# Nanobody substitutions against a DUF192 protein

The target is a DUF192 domain-containing protein from Alphaproteobacteria.

Target sequence: MLSVVGGLLLAVSTPQPLQAQGAPKFPTDSLTIVAAPDERHTFTVEVARTEDQRAWGLMYRRELARDHGMLFVYPRVRRVAMWMKNTFISLDMLFIGPDGRIRRIHRDAEPESRASIRSGKPVKAVLEVRAGTAARLGLEPGDRVRHPVFGGGG

Starting nanobody, numbered sequentially: QVQLVESGGGSVQAGGSLRLSCAASGQTLLIFAMGWFRQAPGKEREGVAALMIADSETYYADSVKGRFTVSLDNAKNTVYLQMNSLKPEDTALYYCAAQRGNGEPVLDPDDYNYWGQGTQVTVSA

Structure prediction before any mutation:
Amino acid sequence: MLSVVGGLLLAVSTPQPLQAQGAPKFPTDSLTIVAAPDERHTFTVEVARTEDQRAWGLMYRRELARDHGMLFVYPRVRRVAMWMKNTFISLDMLFIGPDGRIRRIHRDAEPESRASIRSGKPVKAVLEVRAGTAARLGLEPGDRVRHPVFGGGG
Amino acid sequence: QVQLVESGGGSVQAGGSLRLSCAASGQTLLIFAMGWFRQAPGKEREGVAALMIADSETYYADSVKGRFTVSLDNAKNTVYLQMNSLKPEDTALYYCAAQRGNGEPVLDPDDYNYWGQGTQVTVSA
């Protein structure tokens, strides 16, 4: 096990914590989920745009706030697959088309599962949020997510 | 970084078999899929077979279904391509590739980030 023994404040060159190695930085942004009949819910999201960012995703996270998530952005519209490898928190996954409309919702993804979770349809982005969010907000396919990556309509 | 090293290519008569190997090393944690691609003279590179690491789901080009089998030895970080009932049209330079990210389909070369040097397969009539 390679780990960082940090915190001695005396320049201890010990193995670093695993979570500090290889994790990319994720810029943050906001987006809005519009649930029927017109309820707006603002989320703070980390944005995964590069292949390394998307591959890392929410691995090793111990918590995710109820109004936070990760937006996976793809360079072109296509079918995608997600997994829960090394992902310890249960998630809802919203598969979102280029028009900003949710095309599929996968609820309560099982922590650490290696099964592939597929979009089924071409998408521009996937939004991962804390499990139970879709139920709490009453989200259904067809609901809109607003963010600049979804063209003019967001 | 990920390095991919192919082996097992060669010459065989039609109807014969070959087994290709591709050893992956480096930062393999983030590899989502591994696949085999081929390029014959005068043609574009095409997907042959791929395997998703997560659940070992396999994908095959129609032209090789029933004849080729892709498999993974996770302990050795090695993917194999068993090629049976080889035909002259299978003659090509075969490349191993690895995908980071979450894209589908797994047979699209544009989805693969790391590539091996290729190993030649020649099938004579």

All structures and binding outcomes here are computed predictions, not measurements.

## Step 1: Met52 to Gln

Q: What does glutamine in place of Met52 do in the binder's CDR2?

A: The variant is inferior by the score, so the starting design remains the current lead. Methionine only grazes target Ala81, Ser116 and Arg118. Glutamine yields no reliable pose, leaving the cause unclear.

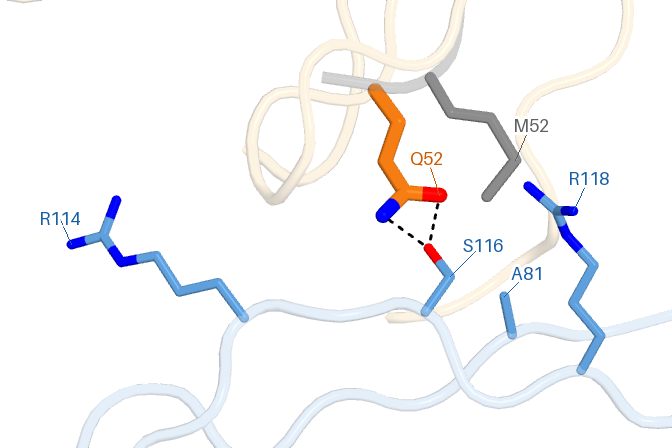
Position 52 (methionine gray, glutamine orange) near target Ala81, Ser116 and Arg118 (blue). Throughout, dashed lines are the polar contacts of just the one model drawn; the discussion ignores those that don't recur across predictions.

## Step 2: Asp55 to Thr, Asn113 to Tyr

Q: How about threonine in place of Asp55 (CDR2) and tyrosine in place of Asn113 (CDR3)?

A: Predicted binding is weaker, and both are dropped. The original residues hydrogen-bond to target Ser116 and Glu51, respectively. Disturbing either bond could matter, but the new pose is too uncertain to tell.

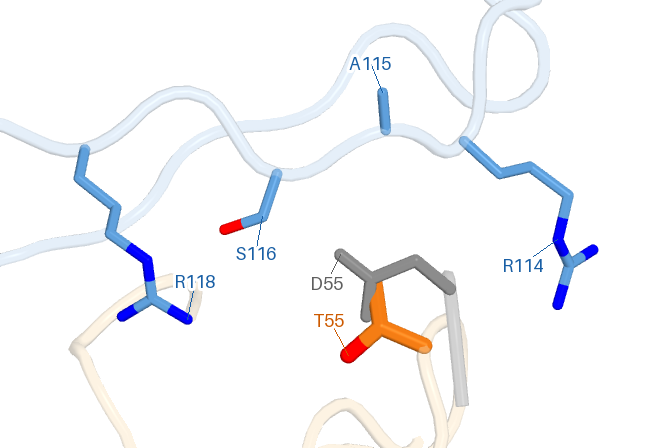
Threonine in place of Asp55, near target Ser116 and Arg118.

## Step 3: Tyr59 to Leu, Asp111 to Gln

Q: What follows from leucine in place of Tyr59 (CDR2) and glutamine in place of Asp111 (CDR3)?

A: This pair is inferior by the score and is discarded. No dependable pose emerges, but leucine lacks the hydroxyl that bonds to target Arg118, and glutamine lacks the charge that pairs with target Arg76 and Arg78.

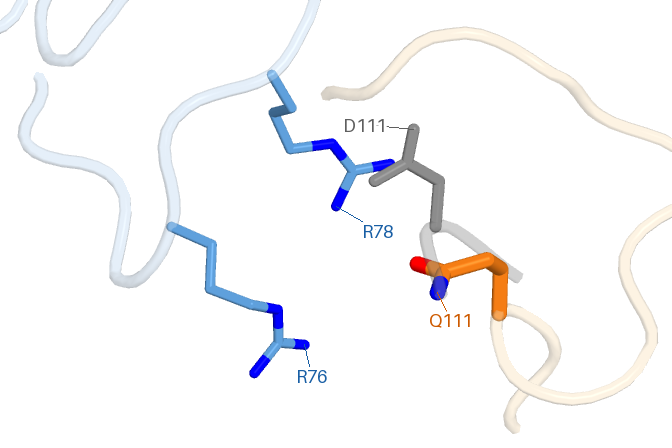
Glutamine in place of Asp111, near target Arg76 and Arg78.

## Step 4: Leu29 to Met, Ile53 to Val

Q: What about methionine in place of Leu29 (CDR1) and valine in place of Ile53 (CDR2)?

A: Predicted binding is about the same, so the current lead stays. Met29 keeps the backbone hydrogen bond to target Lys85 and adds packing against Trp56 and Tyr60, while Val53 settles against target Trp83. The added packing brings no net benefit.

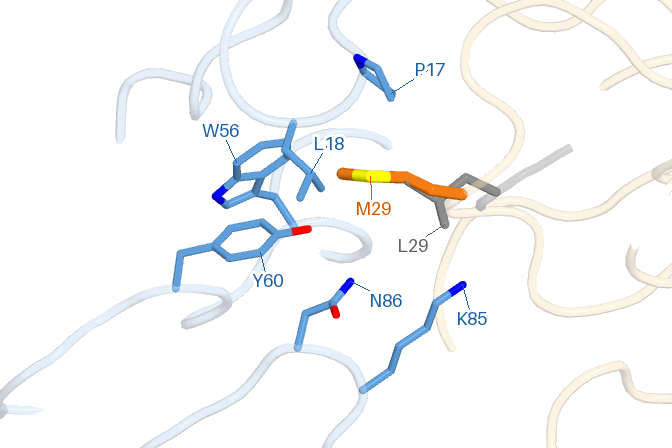
Methionine in place of Leu29, near target Trp56, Tyr60 and Lys85.

## Step 5: Leu29 to Phe, Gly103 to Tyr

Q: How do phenylalanine in place of Leu29 (CDR1) and tyrosine in place of Gly103 (CDR3) fare?

A: The design is predicted to bind far more tightly and becomes the current lead. Phe29 rests on target Trp56 and retains the Lys85 bond. Where glycine offered little contact, Tyr103 lies against target Tyr74 and Arg78 and hydrogen-bonds to Arg54. Both rings plausibly cover exposed surface, though their contributions cannot be separated.

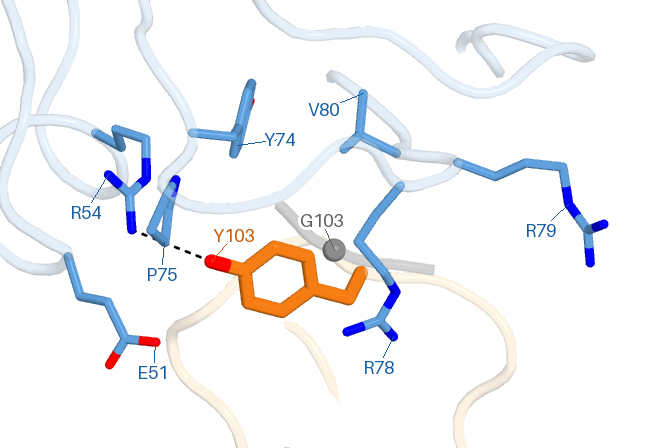
Tyrosine in place of Gly103, near target Arg54, Tyr74 and Arg78.

## Step 6: Phe29 to Gly, Phe32 to Ile, Arg100 to Gly, Tyr103 to Phe

Q: What happens with glycine in place of Phe29 and isoleucine in place of Phe32 (CDR1), plus glycine in place of Arg100 and phenylalanine in place of Tyr103 (CDR3)?

A: The result is far inferior by the score, and none is kept. Position 29 loses target Trp56, and position 32 shifts from Ala81 to Trp83. Gly100 gives up the salt bridge to target Asp52, while Phe103 still packs but cannot hydrogen-bond to Arg54. Any of these could contribute.

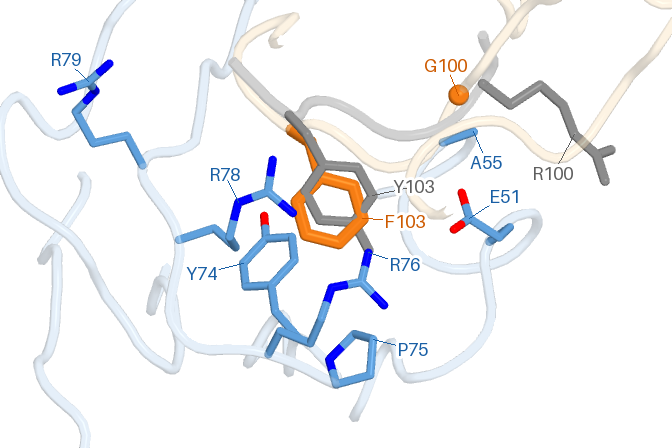
Phenylalanine in place of Tyr103 and glycine in place of Arg100, near target Glu51, Tyr74 and Arg78.

## Step 7: Phe29 to Leu, Tyr103 to Thr

Q: And leucine in place of Phe29 (CDR1) with threonine in place of Tyr103 (CDR3)?

A: Predicted binding is much weaker, so the current lead stands. Leu29 loses target Trp56, and Thr103 holds Arg78 but loses Tyr74 and Arg54. This suggests that at least one of the rings matters.

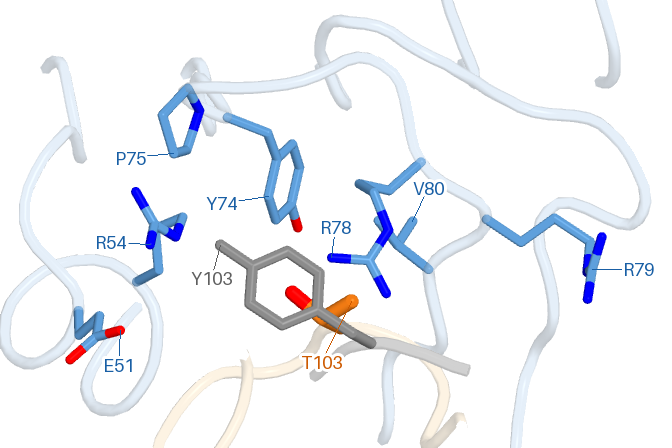
Threonine in place of Tyr103, near target Arg54, Tyr74 and Arg78.

## Step 8: Phe32 to Ser, Asn113 to Arg

Q: What comes of serine in place of Phe32 (CDR1) and arginine in place of Asn113 (CDR3)?

A: By the score the variant is inferior, and it is set aside. Serine loses the ring's packing on target Ala81. Arginine, despite its complementary charge, only brushes target Glu51, where asparagine made a hydrogen bond.

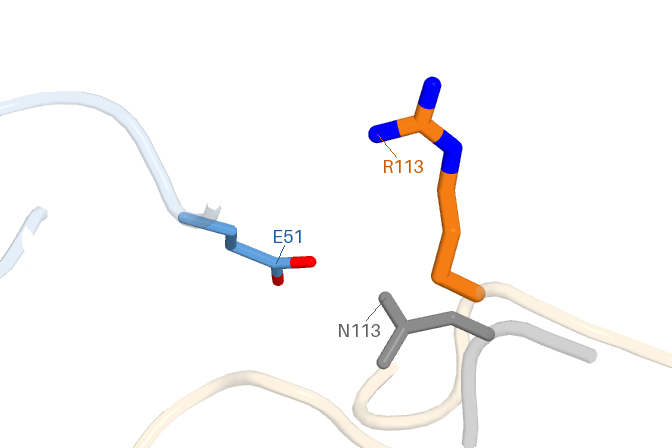
Arginine in place of Asn113, near target Glu51.

## Step 9: Arg100 to Leu, Gly101 to Ser

Q: Within CDR3, what do leucine in place of Arg100 and serine in place of Gly101 do?

A: Tighter binding is predicted, making this the current lead. Leu100 trades the salt bridge to target Asp52 for light contact with Asp52 and Ala55. Ser101 adds a hydrogen bond to target Glu51, which may outweigh that loss.

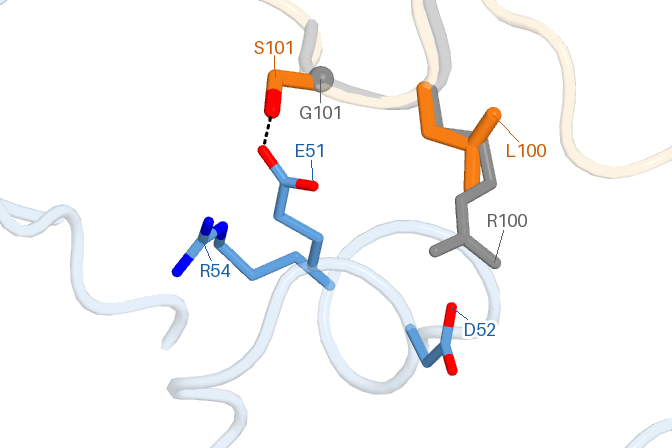
Leucine in place of Arg100 and serine in place of Gly101, near target Glu51 and Asp52.

## Step 10: Met52 to Val, Asp55 to Leu, Ser101 to Asn, Tyr103 to Trp

Q: What about valine in place of Met52 and leucine in place of Asp55 (CDR2), with asparagine in place of Ser101 and tryptophan in place of Tyr103 (CDR3)?

A: The design is predicted to bind more weakly and is not retained. Val52 has no lasting contact, and Leu55 replaces polar bonds to target Ser116 and Arg118 with packing. Asn101 bonds to target Arg54 instead of Glu51, and Trp103 adds contact with Pro75. The lost polar pairings may cost more than the packing returns.

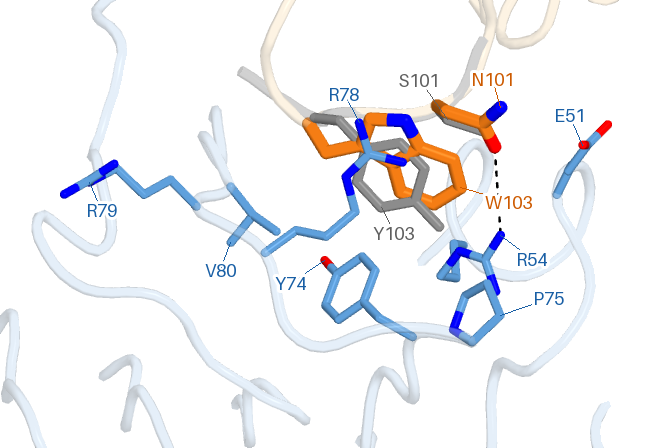
Tryptophan in place of Tyr103 and asparagine in place of Ser101, near target Glu51, Arg54 and Tyr74.

## Step 11: Asn113 to Ser

Q: How does serine in place of Asn113 (CDR3) fare?

A: It is superior by the score and joins the current lead. Both residues hydrogen-bond to target Glu51. The shorter serine may let the loop sit closer, since binder Leu100 now packs against Glu51 too. Binder Tyr59 also regains a bond to target Arg118.

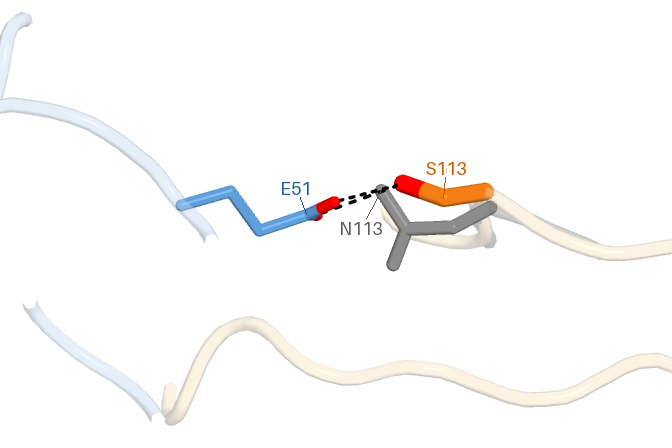
Serine in place of Asn113, near target Glu51.

## Step 12: Val106 to Asn

Q: What does asparagine in place of Val106 (CDR3) do?

A: Predicted binding is essentially unchanged, and valine stays. It has no persistent target contact, and asparagine merely skims target Arg78, so this position seems peripheral.

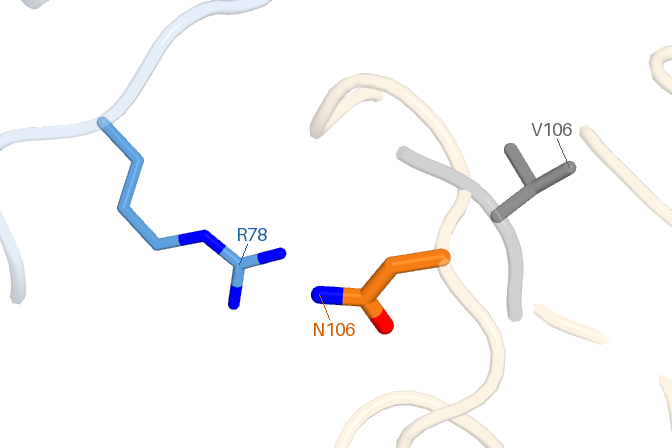
Asparagine in place of Val106, near target Arg78.

## Step 13: Ala54 to Gly, Gln99 to Thr, Val106 to Asn, Asp108 to Leu

Q: What follows from glycine in place of Ala54 (CDR2), plus threonine in place of Gln99, asparagine in place of Val106 and leucine in place of Asp108 (CDR3)?

A: The combination is predicted to bind more tightly, and all four enter the current lead. Gly54 loosens contact with target Trp83 and Arg114. The other three, previously without stable contacts, only graze target Glu51 (Thr99) or Arg78 (Asn106, Leu108). The benefit may be indirect, as the backbones of binder Leu100 and Ser101 now hydrogen-bond to Glu51.

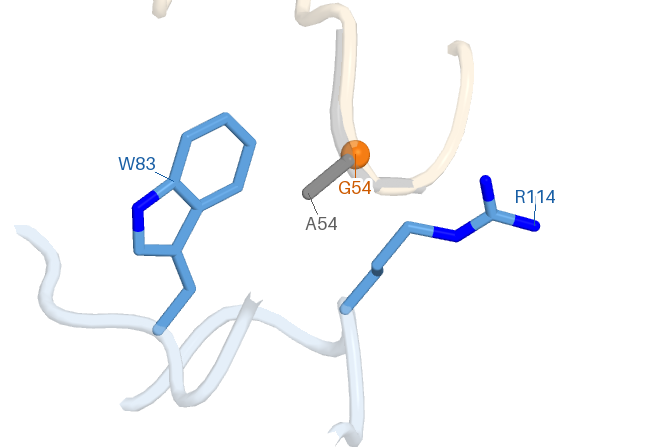
Glycine in place of Ala54, near target Trp83 and Arg114.

## Step 14: Glu57 to Asp, Asn102 to Phe

Q: How about aspartate in place of Glu57 (CDR2) and phenylalanine in place of Asn102 (CDR3)?

A: The two designs are about level by the score, so neither substitution is adopted. Asp57 preserves the salt bridge to target Arg118. Phe102 keeps the backbone pairing with target Ala81, and its packing there may offset the lost side-chain bonds to Tyr74 and Ala81.

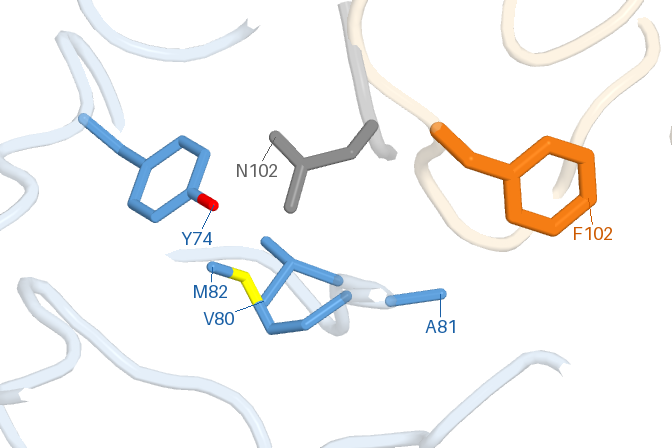
Phenylalanine in place of Asn102, near target Tyr74 and Ala81.

## Step 15: Gly54 to Tyr, Thr99 to Asp

Q: What happens with tyrosine in place of Gly54 (CDR2) and aspartate in place of Thr99 (CDR3)?

A: Far weaker binding is predicted, and the current lead holds. Tyr54 gains contacts with target Trp83, Lys85 and Glu112 through Arg114. Asp99, however, puts a negative charge beside target Glu51, and binder Leu100 loses its backbone bond there. Repulsion is a plausible cause, though tyrosine's bulk may contribute.

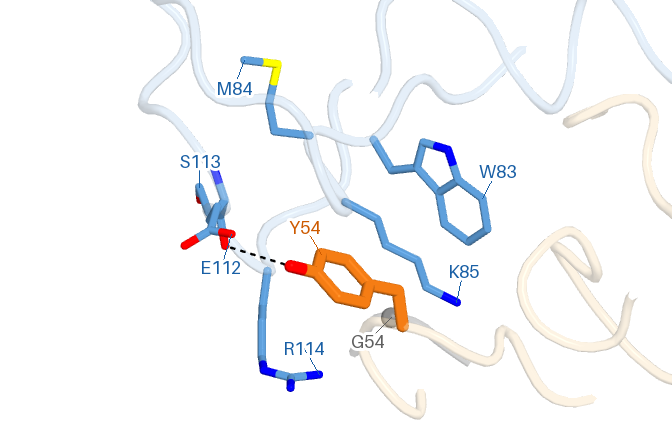
Tyrosine in place of Gly54, near target Trp83, Lys85 and Arg114.

## Step 16: Leu100 to Gly, Tyr103 to Phe

Q: In CDR3, what comes of glycine in place of Leu100 and phenylalanine in place of Tyr103?

A: The variant is far inferior by the score and is dropped. Gly100 loses packing on target Glu51 and Ala55, along with the backbone bond to Glu51, and binder Ser101 loses its side-chain bond there. Phe103 packs more widely around target Tyr74 and Arg78, so a loosened hold on Glu51 seems the likelier cause.

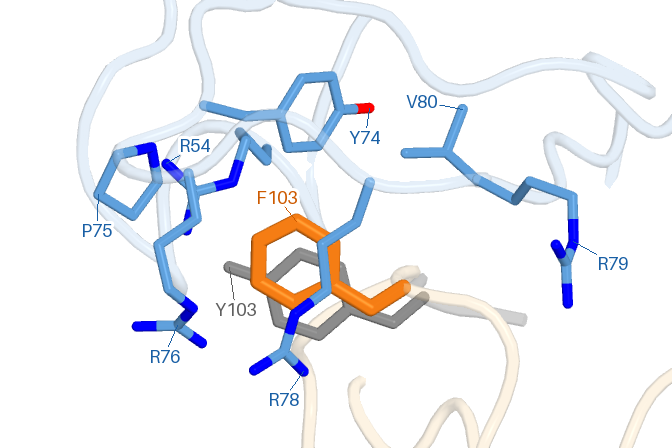
Phenylalanine in place of Tyr103, near target Tyr74, Pro75 and Arg78.

## The final design

The best design comes from step 13. It has a confidently modelled interface and is predicted to bind far more tightly than the starting nanobody.

Final sequence: QVQLVESGGGSVQAGGSLRLSCAASGQTFLIFAMGWFRQAPGKEREGVAALMIGDSETYYADSVKGRFTVSLDNAKNTVYLQMNSLKPEDTALYYCAATLSNYEPNLLPDDYSYWGQGTQVTVSA

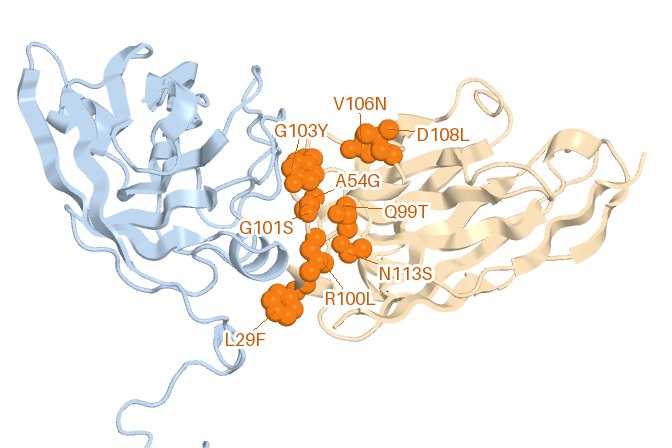
The final complex, with the target pale blue, the binder pale orange and substituted side chains as orange spheres.

## What this target wants

The predictions favor hydrophobic side chains in CDR1: binder Phe29 and Leu30 on target Trp56 and Met59, and binder Phe32 on target Ala81 and Trp83.

In CDR3, they favor Tyr103 against target Tyr74 and Arg78, and backbone pairing between position 102 and target Ala81. Target Glu51 is best served by the small hydroxyl side chains of binder Ser101 and Ser113, with Leu100 packing alongside.

Polar partners complete the modelled interface. Binder Asp55 bonds to target Ser116; binder Tyr59, Glu104 and an acid at 57 meet target Arg118; and binder Asp111 pairs with target Arg78.

The predictions disfavor replacing Met52 with glutamine. Judging from combined substitutions, they also argue against removing the aromatic rings, replacing Asp55, using glycine at 100 or a bulky residue at 113, and placing negative charge beside target Glu51.